Side-chain changes in a nanobody against a type 11 methyltransferase

Target, a type 11 methyltransferase from Actinomycetes: MDMDPRVRRRYEVYDEDQRLRRPGLGDLVRLRTWDIFDRYVPTGVRVADIGGGPGIHADRLARGDREVLLFDPMPGHVEIARGRGTFQAEIAEARQVPLDDASVDVVLLMGPLYHLVEPEDRLAALREAARVLRPGGLILAEIITRYAWVMDATGKGLLGEPGTWDDFDWIARTGVSKDPDQVVDGSFFAYFHRPEELRAELTQAGFEDVELLAVEGFAGLFGDLAERMREPGDLLRALRITEAEPSMLGASAHVLGLARSCPNPASR

Starting binder, a 116-residue nanobody (VHH): QLQLVESGGGLVQAGGSMRLSCAASGSFSEFTTGWHRQAPGKQRELVAATFLRLTDYDDSVKGRFTISRDNTKNTVYLQMNSLKVEDTAVYYCARTFVFIPDELYWGQGTQVTVSS

Folding the sequences together gives this model.
């Protein structure tokens, strides 16, 4: 045993610290996401974590009696994920996953949709998720919401930084993180969904029983999150009460879409 | 292609100083940019991050390390002062979009070795 488990745990969570543009926000997002996993993802199932990055969610689920297979297009992410040792990881992108039809019970799509700026590319990723899911299987798909950036900038006191008002206006109109004509080396864009767009895209990909859940909900703008997250139980309970309320979805920086693949695979 | 190129590493005596540079092929204004390090046999850990005028540091380096940026050169710097042997690691520049903290675009790394 060459490393103290407490030291290893600190290293394993360093990516979560990158979420903390506001102290406590990363912990809030993580705990909310994992609460939703605990309620919807049964033990003893096979999970494909598509676009799972360095494997934070895959590791959590695998430690909870689930067989997890992680796929991510970035070799550096897959290297880190493999190092966790609790699940298998492979290089793949969300539109072409190296799994057989109907081979998993649950798909996580916790990143690819906001990297796929073109609607047809998002639909391709959702249809690939539907392909690998068994009939009646569950998808959990994450989006960043349309106004997340302007809300975050407001909470951080960044309004008035040069160029930001043009970006806010562009995102409000188009959903795309930046005007492609304004980016010299723009090899990377993000898409900011309205929550109803995720419902529509899941339905168009053939999923049923769509449910949208706010992750941060109303708490994402709290200035005292670090203090509240010392004993988060009451806040998490309050967020459970409001998570599905339509008026809360667009004010949450992240939304999870939950849906079921068709239980009657009449044709393939 | 997004490219991150680190420079400035090398050998330094304990108590000394060193500055690392991370040059990028694109704008830093859309990304959180950070320095991470990986000691032999250990996982990578965040050292410092910047987004616009905001900065954040790991407690182990707070007060000793300073992250800064020059947007006209698309470059982020890590000034490391009062270096300790335990700061020995490969230092990586990484960036992520502000709301996608799990996805990091990595540079190739630069070795920093602090001798006693």
């Amino acid at each position: 045993m060459d490393m103290d488990p407490r030291v290893r745990r600190r290293y394993e969570v360093y990516d979560e610290d990158q979420r903390l543009r506001r102290p406590g926000l990363g912990d809030l997002v993580r705990l909310r996401t994992w609460d939703i996993f605990d309620r919807y993802v049964p033990t003893g199932v096979r999970v494909a974590d598509i676009g799972g990055g360095p494997g934070i969610h895959a590791d959590r689920l695998a430690r909870g009696d689930r067989e997890v297979l992680l796929f991510d297009p970035m070799p550096g992410h897959v290297e880190i994920a493999r190092g966790r040792g609790t699940f298998q990881a492979e290089i793949a992108e969300a539109r072409q996953v190296p799994l057989d039809d109907a081979s998993v019970d649950v798909v996580l799509l916790m990143g690819p949709l906001y990297h796929l700026v073109e609607p047809e590319d998002r639909l391709a990723a959702l249809r690939e998720a539907a392909r690998v899911l068994r009939p009646g299987g569950l998808i959990l798909a994450e989006i960043i919401t349309r106004y997340a950036w302007v809300m975050d900038a407001t909470g951080k006191g960044l309004l008035g930084e040069p160029g930001t008002w043009d970006d806010f206006d562009w995102i409000a109109r188009t959903g795309v993180s930046k005007d492609p004509d304004q980016v010299v080396d723009g090899s990377f864009f993000a898409y900011f969904h309205r929550p109803e767009e995720l419902r529509a895209e899941l339905t168009q990909a053939g999923f049923e029983d769509v449910e949208l859940l706010a992750v941060e909900g109303f708490a994402g703008l709290f200035g005292d999150l670090a203090e509240r997250m010392r004993e988060p139980g009451d806040l998490l309970r309050a967020l459970r009460i409001t998570e599905a309320e339509p008026s809360m979805l667009g004010a949450s920086a992240h939304v999870l879409g939950l849906a079921r693949s068709c239980p009657n695979p009449a044709s393939r | 292609q997004l490219q991150l190129v680190e420079s400035g590493g090398g050998l330094v005596q304990a108590g000394g100083s060193m500055r690392l540079s991370c040059a990028a092929s694109g704008s830093f204004s859309e990304f959180t940019t950070g320095w991470h390090r990986q000691a032999p046999g250990k996982q990578r850990e965040l050292v410092a991050a910047t987004f616009l005028r905001l900065t954040d540091y790991d407690d182990s380096v707070k007060g000793r390390f300073t992250i800064s940026r020059d947007n006209t050169k698309n470059t982020v710097y890590l000034q490391m002062n009062s270096l300790k042997v335990e700061d020995t690691a490969v230092y990586y520049c990484a960036r992520t979009f502000v709301f996608i903290p799990d996805e990091l675009y990595w540079g190739q790394g630069t070795q920093v070795t602090v001798s006693s």

The site on the target consists mostly of helices and loops. It mixes aromatic and aliphatic residues, such as Y114, I144, W149, L158, F188 and F192, with charged ones, such as R19, E161 and K178. Residues are numbered sequentially along each chain, without an antibody numbering scheme.

All structures and binding outcomes here are computational estimates, and none has been measured. Each round makes one or more mutations in the reference, the best design up to that point, and compares the result with it.

1. Q: In the binder's CDR1 loop, F31 rests against target F188. What follows from F to V at position 31?

A: The predicted effect is negative, and the starting design remains the reference. The variant cannot be placed reliably on the target, so its contacts are unknown. Valine is probably too short to replace the contact between two aromatic rings.

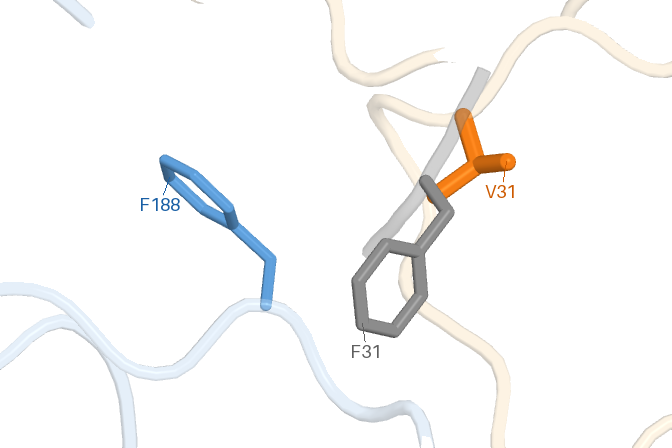
F to V at position 31 beside target F188, with the old side chain gray, the new one orange and the target's residues blue. The close-ups each come from a single predicted structure, whose polar contacts are dashed; the description keeps to bonds found in a majority of the models.

2. Q: In CDR3, F99 lies among target I144, A148, W149, D152 and F192, and its backbone hydrogen-bonds to H254. Binder Y105 only grazes target M74, H115 and F188. How does the design fare with F to W at position 99 and Y to A at position 105?

A: Together they have a negative predicted effect, and neither is kept. No dependable model of the complex emerges. Tryptophan may be too large for the space around F99, but the two mutations are not tested separately.

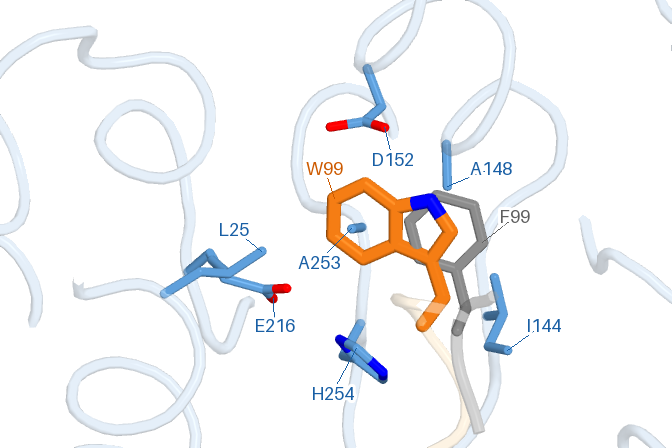
F to W at position 99, among target residues including I144, A148, D152 and H254.

3. Q: F51, in CDR2, touches target W149 and L158. What does F to N at position 51 do?

A: Its predicted effect is negative, so the reference stands. The binding arrangement is uncertain, but a small polar amide plausibly makes a poor partner for these two hydrophobic residues.

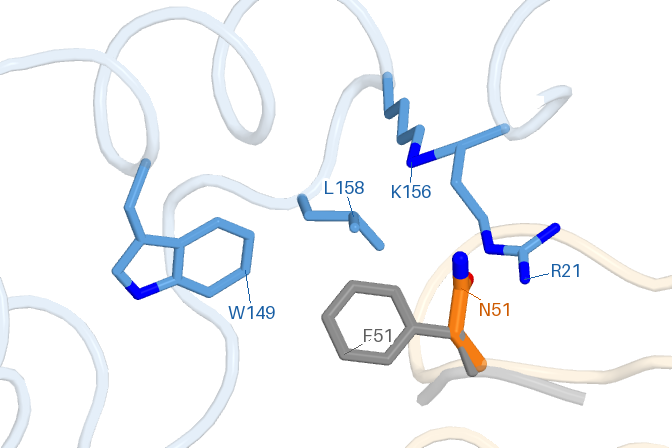
F to N at position 51, laid onto the reference pose near target R21, W149, K156 and L158.

4. Q: Binder F51 and L52 both contact target W149 and L158, and L52 also meets E161. What comes of F to L at position 51 with L to F at position 52?

A: The predicted effect is positive, and the double mutant becomes the reference. L51 keeps the contact with target L158, while F52 retains the partners of L52 and adds T164. A ring at 52 may cover this patch more fully, though this round alone cannot credit either mutation.

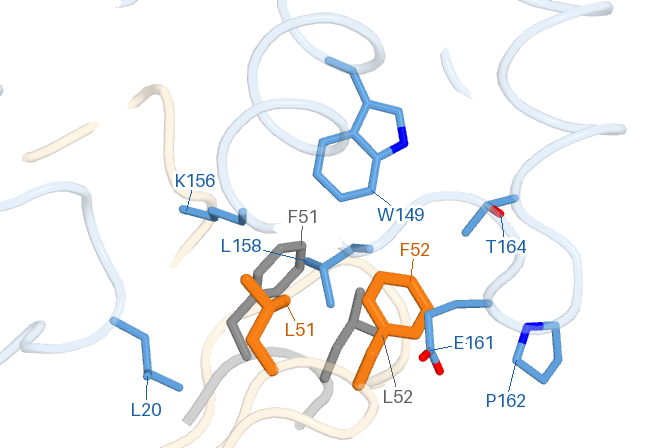
F to L at position 51 and L to F at position 52, with target residues including W149, L158, E161 and T164.

5. Q: E30, in CDR1, lies against target W149. What is the result of E to M at position 30?

A: The predicted effect is strongly positive, and M30 is carried forward. Methionine contacts target W149, I171, S177 and F192. The binder also shifts: its S29 hydrogen-bonds to target D167, and its F97 and V98 reach target A190 and W149, respectively. Some contacts are lost, including a salt bridge from binder D58 to target R19. A flexible nonpolar chain probably suits this largely hydrophobic pocket better than a carboxylate, which is costly to remove from water.

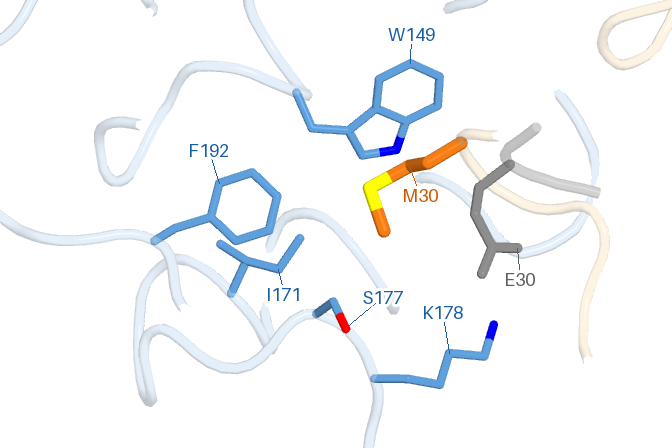
E to M at position 30, with target W149, I171, S177, K178 and F192.

6. Q: F97, in CDR3, sits on target F188 and A190. How does F to D at position 97 turn out?

A: It has a large negative predicted effect, and F97 stays. Aspartate hydrogen-bonds to target Y114 but leaves both former partners. Binder M30 also loses target S177, and binder V98 loses target W149. The new polar bond apparently cannot make up for the missing hydrophobic packing.

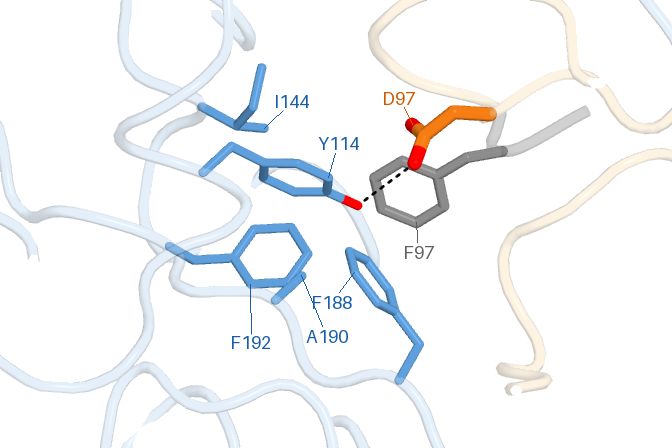
F to D at position 97, with target Y114, I144, F188, A190 and F192.

7. Q: S27, in CDR1, just brushes target K178. What happens with S to D at position 27?

A: The predicted effect is positive, so D27 joins the reference. It forms a salt bridge with target K178, touches V183 and makes a backbone hydrogen bond to S187. Elsewhere, binder I100 meets target I144 and binder D102 meets target P54. Pairing with the lysine's positive charge is a likely source of the gain.

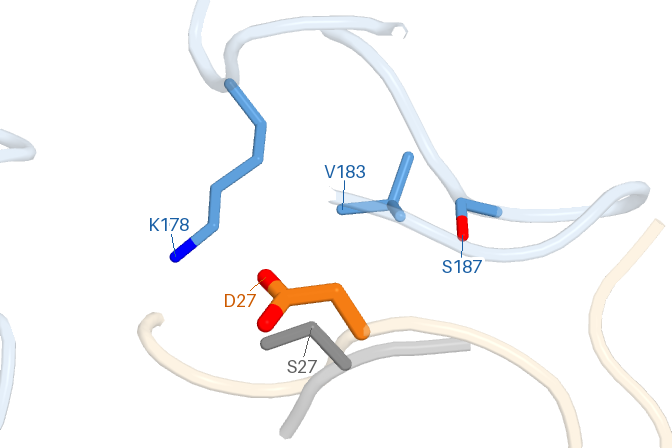
S to D at position 27, with target K178, V183 and S187.

8. Q: Binder L51 now contacts target K156 and L158. What about L to F at position 51, which restores the starting residue?

A: The predicted effect is neutral, and L51 is retained. The ring adds target L20 and W149, and binder D56 pairs with target R19, while binder V98 loses W149. Either hydrophobic residue seems adequate here, which suggests that F52 supplies the gain in round 4.

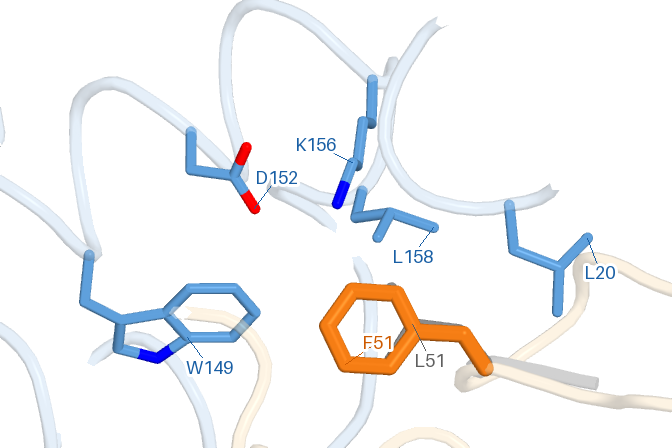
L to F at position 51, with target L20, W149, D152, K156 and L158.

9. Q: I100, in CDR3, leans on target Y114 and I144. What does I to A at position 100 bring?

A: A positive predicted effect makes this variant the reference. Alanine keeps only target Y114. Elsewhere, binder L2 reaches target S187, binder D56 forms a salt bridge with target R19, and binder V98 makes a backbone hydrogen bond to target R21. Binder V98 and E103 lose target W149 and H77, respectively. The smaller side chain may let the rest of the binder settle more favorably.

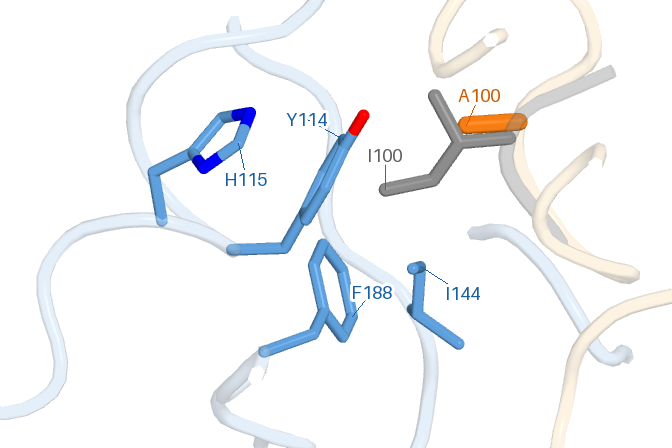
I to A at position 100, with target Y114, H115, I144 and F188.

10. Q: Binder D27 pairs with target K178 and also contacts V183 and S187. How does D to A at position 27 compare?

A: The predicted effect is negative, so D27 remains. Alanine finds no consistent partner, the binder shifts, and its L2 loses target S187 and F188. A backbone hydrogen bond between binder D102 and target H77 also goes. With both serine and alanine ranking below aspartate, the charge probably matters.

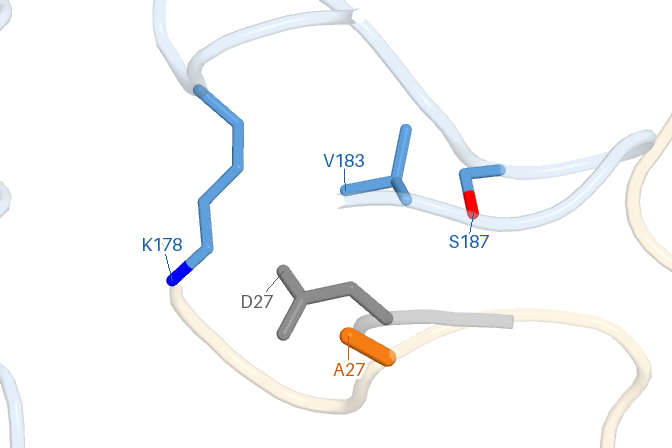
D to A at position 27, with target K178, V183 and S187.

11. Q: Binder F52 covers target W149, L158, E161 and T164. What follows from F to Y at position 52?

A: This mutation is predicted to be neutral, and the reference keeps F52. Tyrosine has the same partners, while backbone hydrogen bonds appear from binder D27 to target F188 and from binder R53 to target E161. The ring seems to do the work, with the hydroxyl simply tolerated.

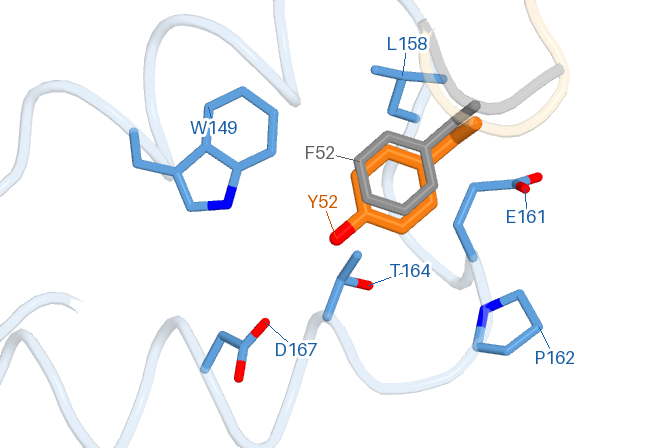
F to Y at position 52, with target residues including W149, L158, E161 and T164.

12. Q: Binder A100 touches target Y114. What is the result of A to S at position 100?

A: The predicted effect is negligible, and A100 stays. Serine keeps the contact and adds a hydrogen bond to Y114, while binder L2 gains target G186. Small size appears to count for more than polarity here.

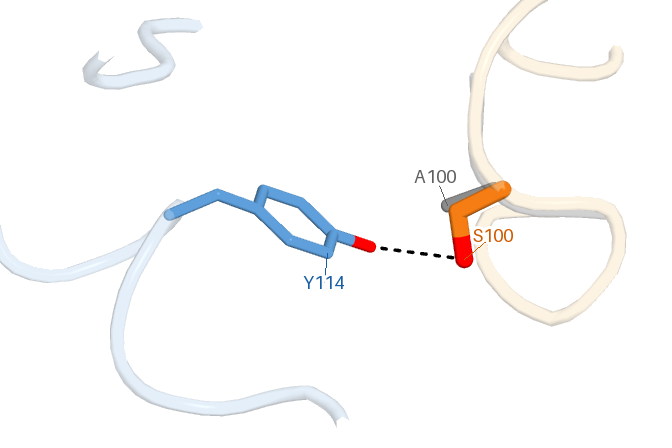
A to S at position 100, beside target Y114.

13. Q: D58, in CDR2, has only a glancing contact with target R19. What does D to W at position 58 do?

A: With a neutral predicted effect, it is not adopted. Tryptophan hardly reaches R19 either, and binder L46 loses its contact with that arginine. Position 58 probably lies too near the edge of the interface for its chemistry to matter much.

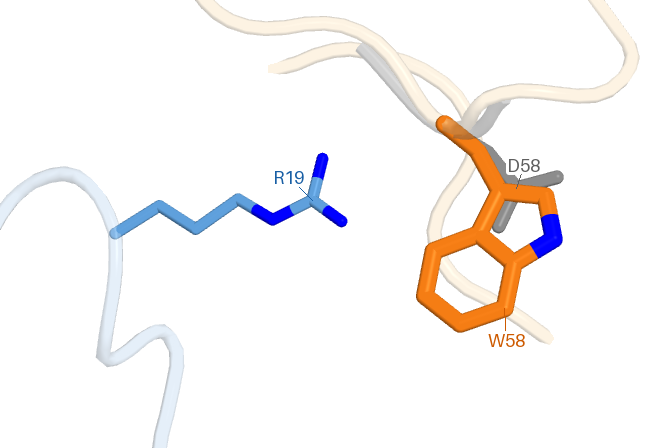
D to W at position 58, beside target R19.

14. Q: S29, in CDR1, now only skims target W149, D167 and K178. How does S to W at position 29 fare?

A: The predicted effect is negative, and S29 is kept. Tryptophan lies against target K178 and V183, and binder D102 and Y105 gain contacts. However, binder D27 no longer packs against K178, and binder L2 and D102 lose their links to target S187 and H77, respectively. The bulky ring may compete with D27 for room at the lysine.

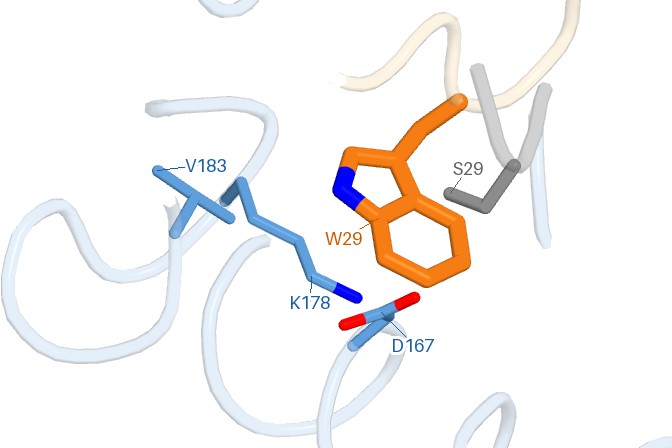
S to W at position 29, with target D167, K178 and V183.

The best design overall is the reference from round 9, whose predicted binding ranks far above that of the start and whose interface is modelled with confidence. It differs from the start by D27, M30, L51, F52 and A100.

Its sequence: QLQLVESGGGLVQAGGSMRLSCAASGDFSMFTTGWHRQAPGKQRELVAATLFRLTDYDDSVKGRFTISRDNTKNTVYLQMNSLKVEDTAVYYCARTFVFAPDELYWGQGTQVTVSS

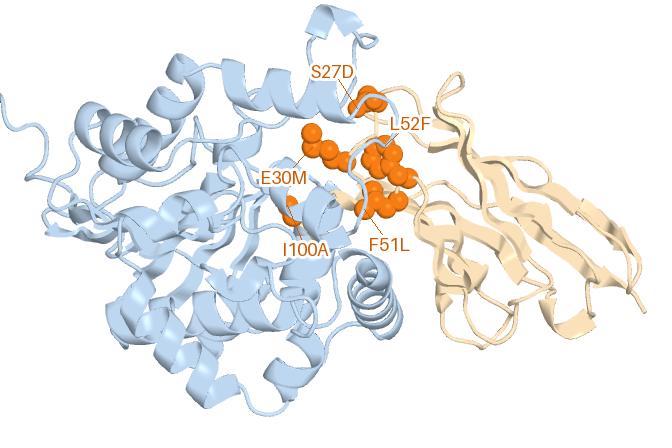
The whole final complex, with the target pale blue, the binder pale orange and the side chains that differ from the start as orange spheres.

What does this target want from a binder? The predictions favor hydrophobic coverage of the surface around target W149, F188 and F192, supplied by binder M30, F31, F97 and F99. Near target L158, they favor leucine or phenylalanine at binder position 51 and an aromatic ring, phenylalanine or tyrosine, at 52. They also favor aspartate at 27, facing target K178, and a small residue, alanine or serine, at 100 beside target Y114.

The predictions argue most strongly against acidic side chains at binder positions 30 and 97. They also disfavor valine at 31, asparagine at 51, isoleucine at 100, tryptophan at 29 and loss of the charge at 27. Tryptophan at 99 and alanine at 105 are disfavored as a pair. Added contacts alone do not ensure better predicted binding, so each side chain should match the size and chemistry of its surroundings.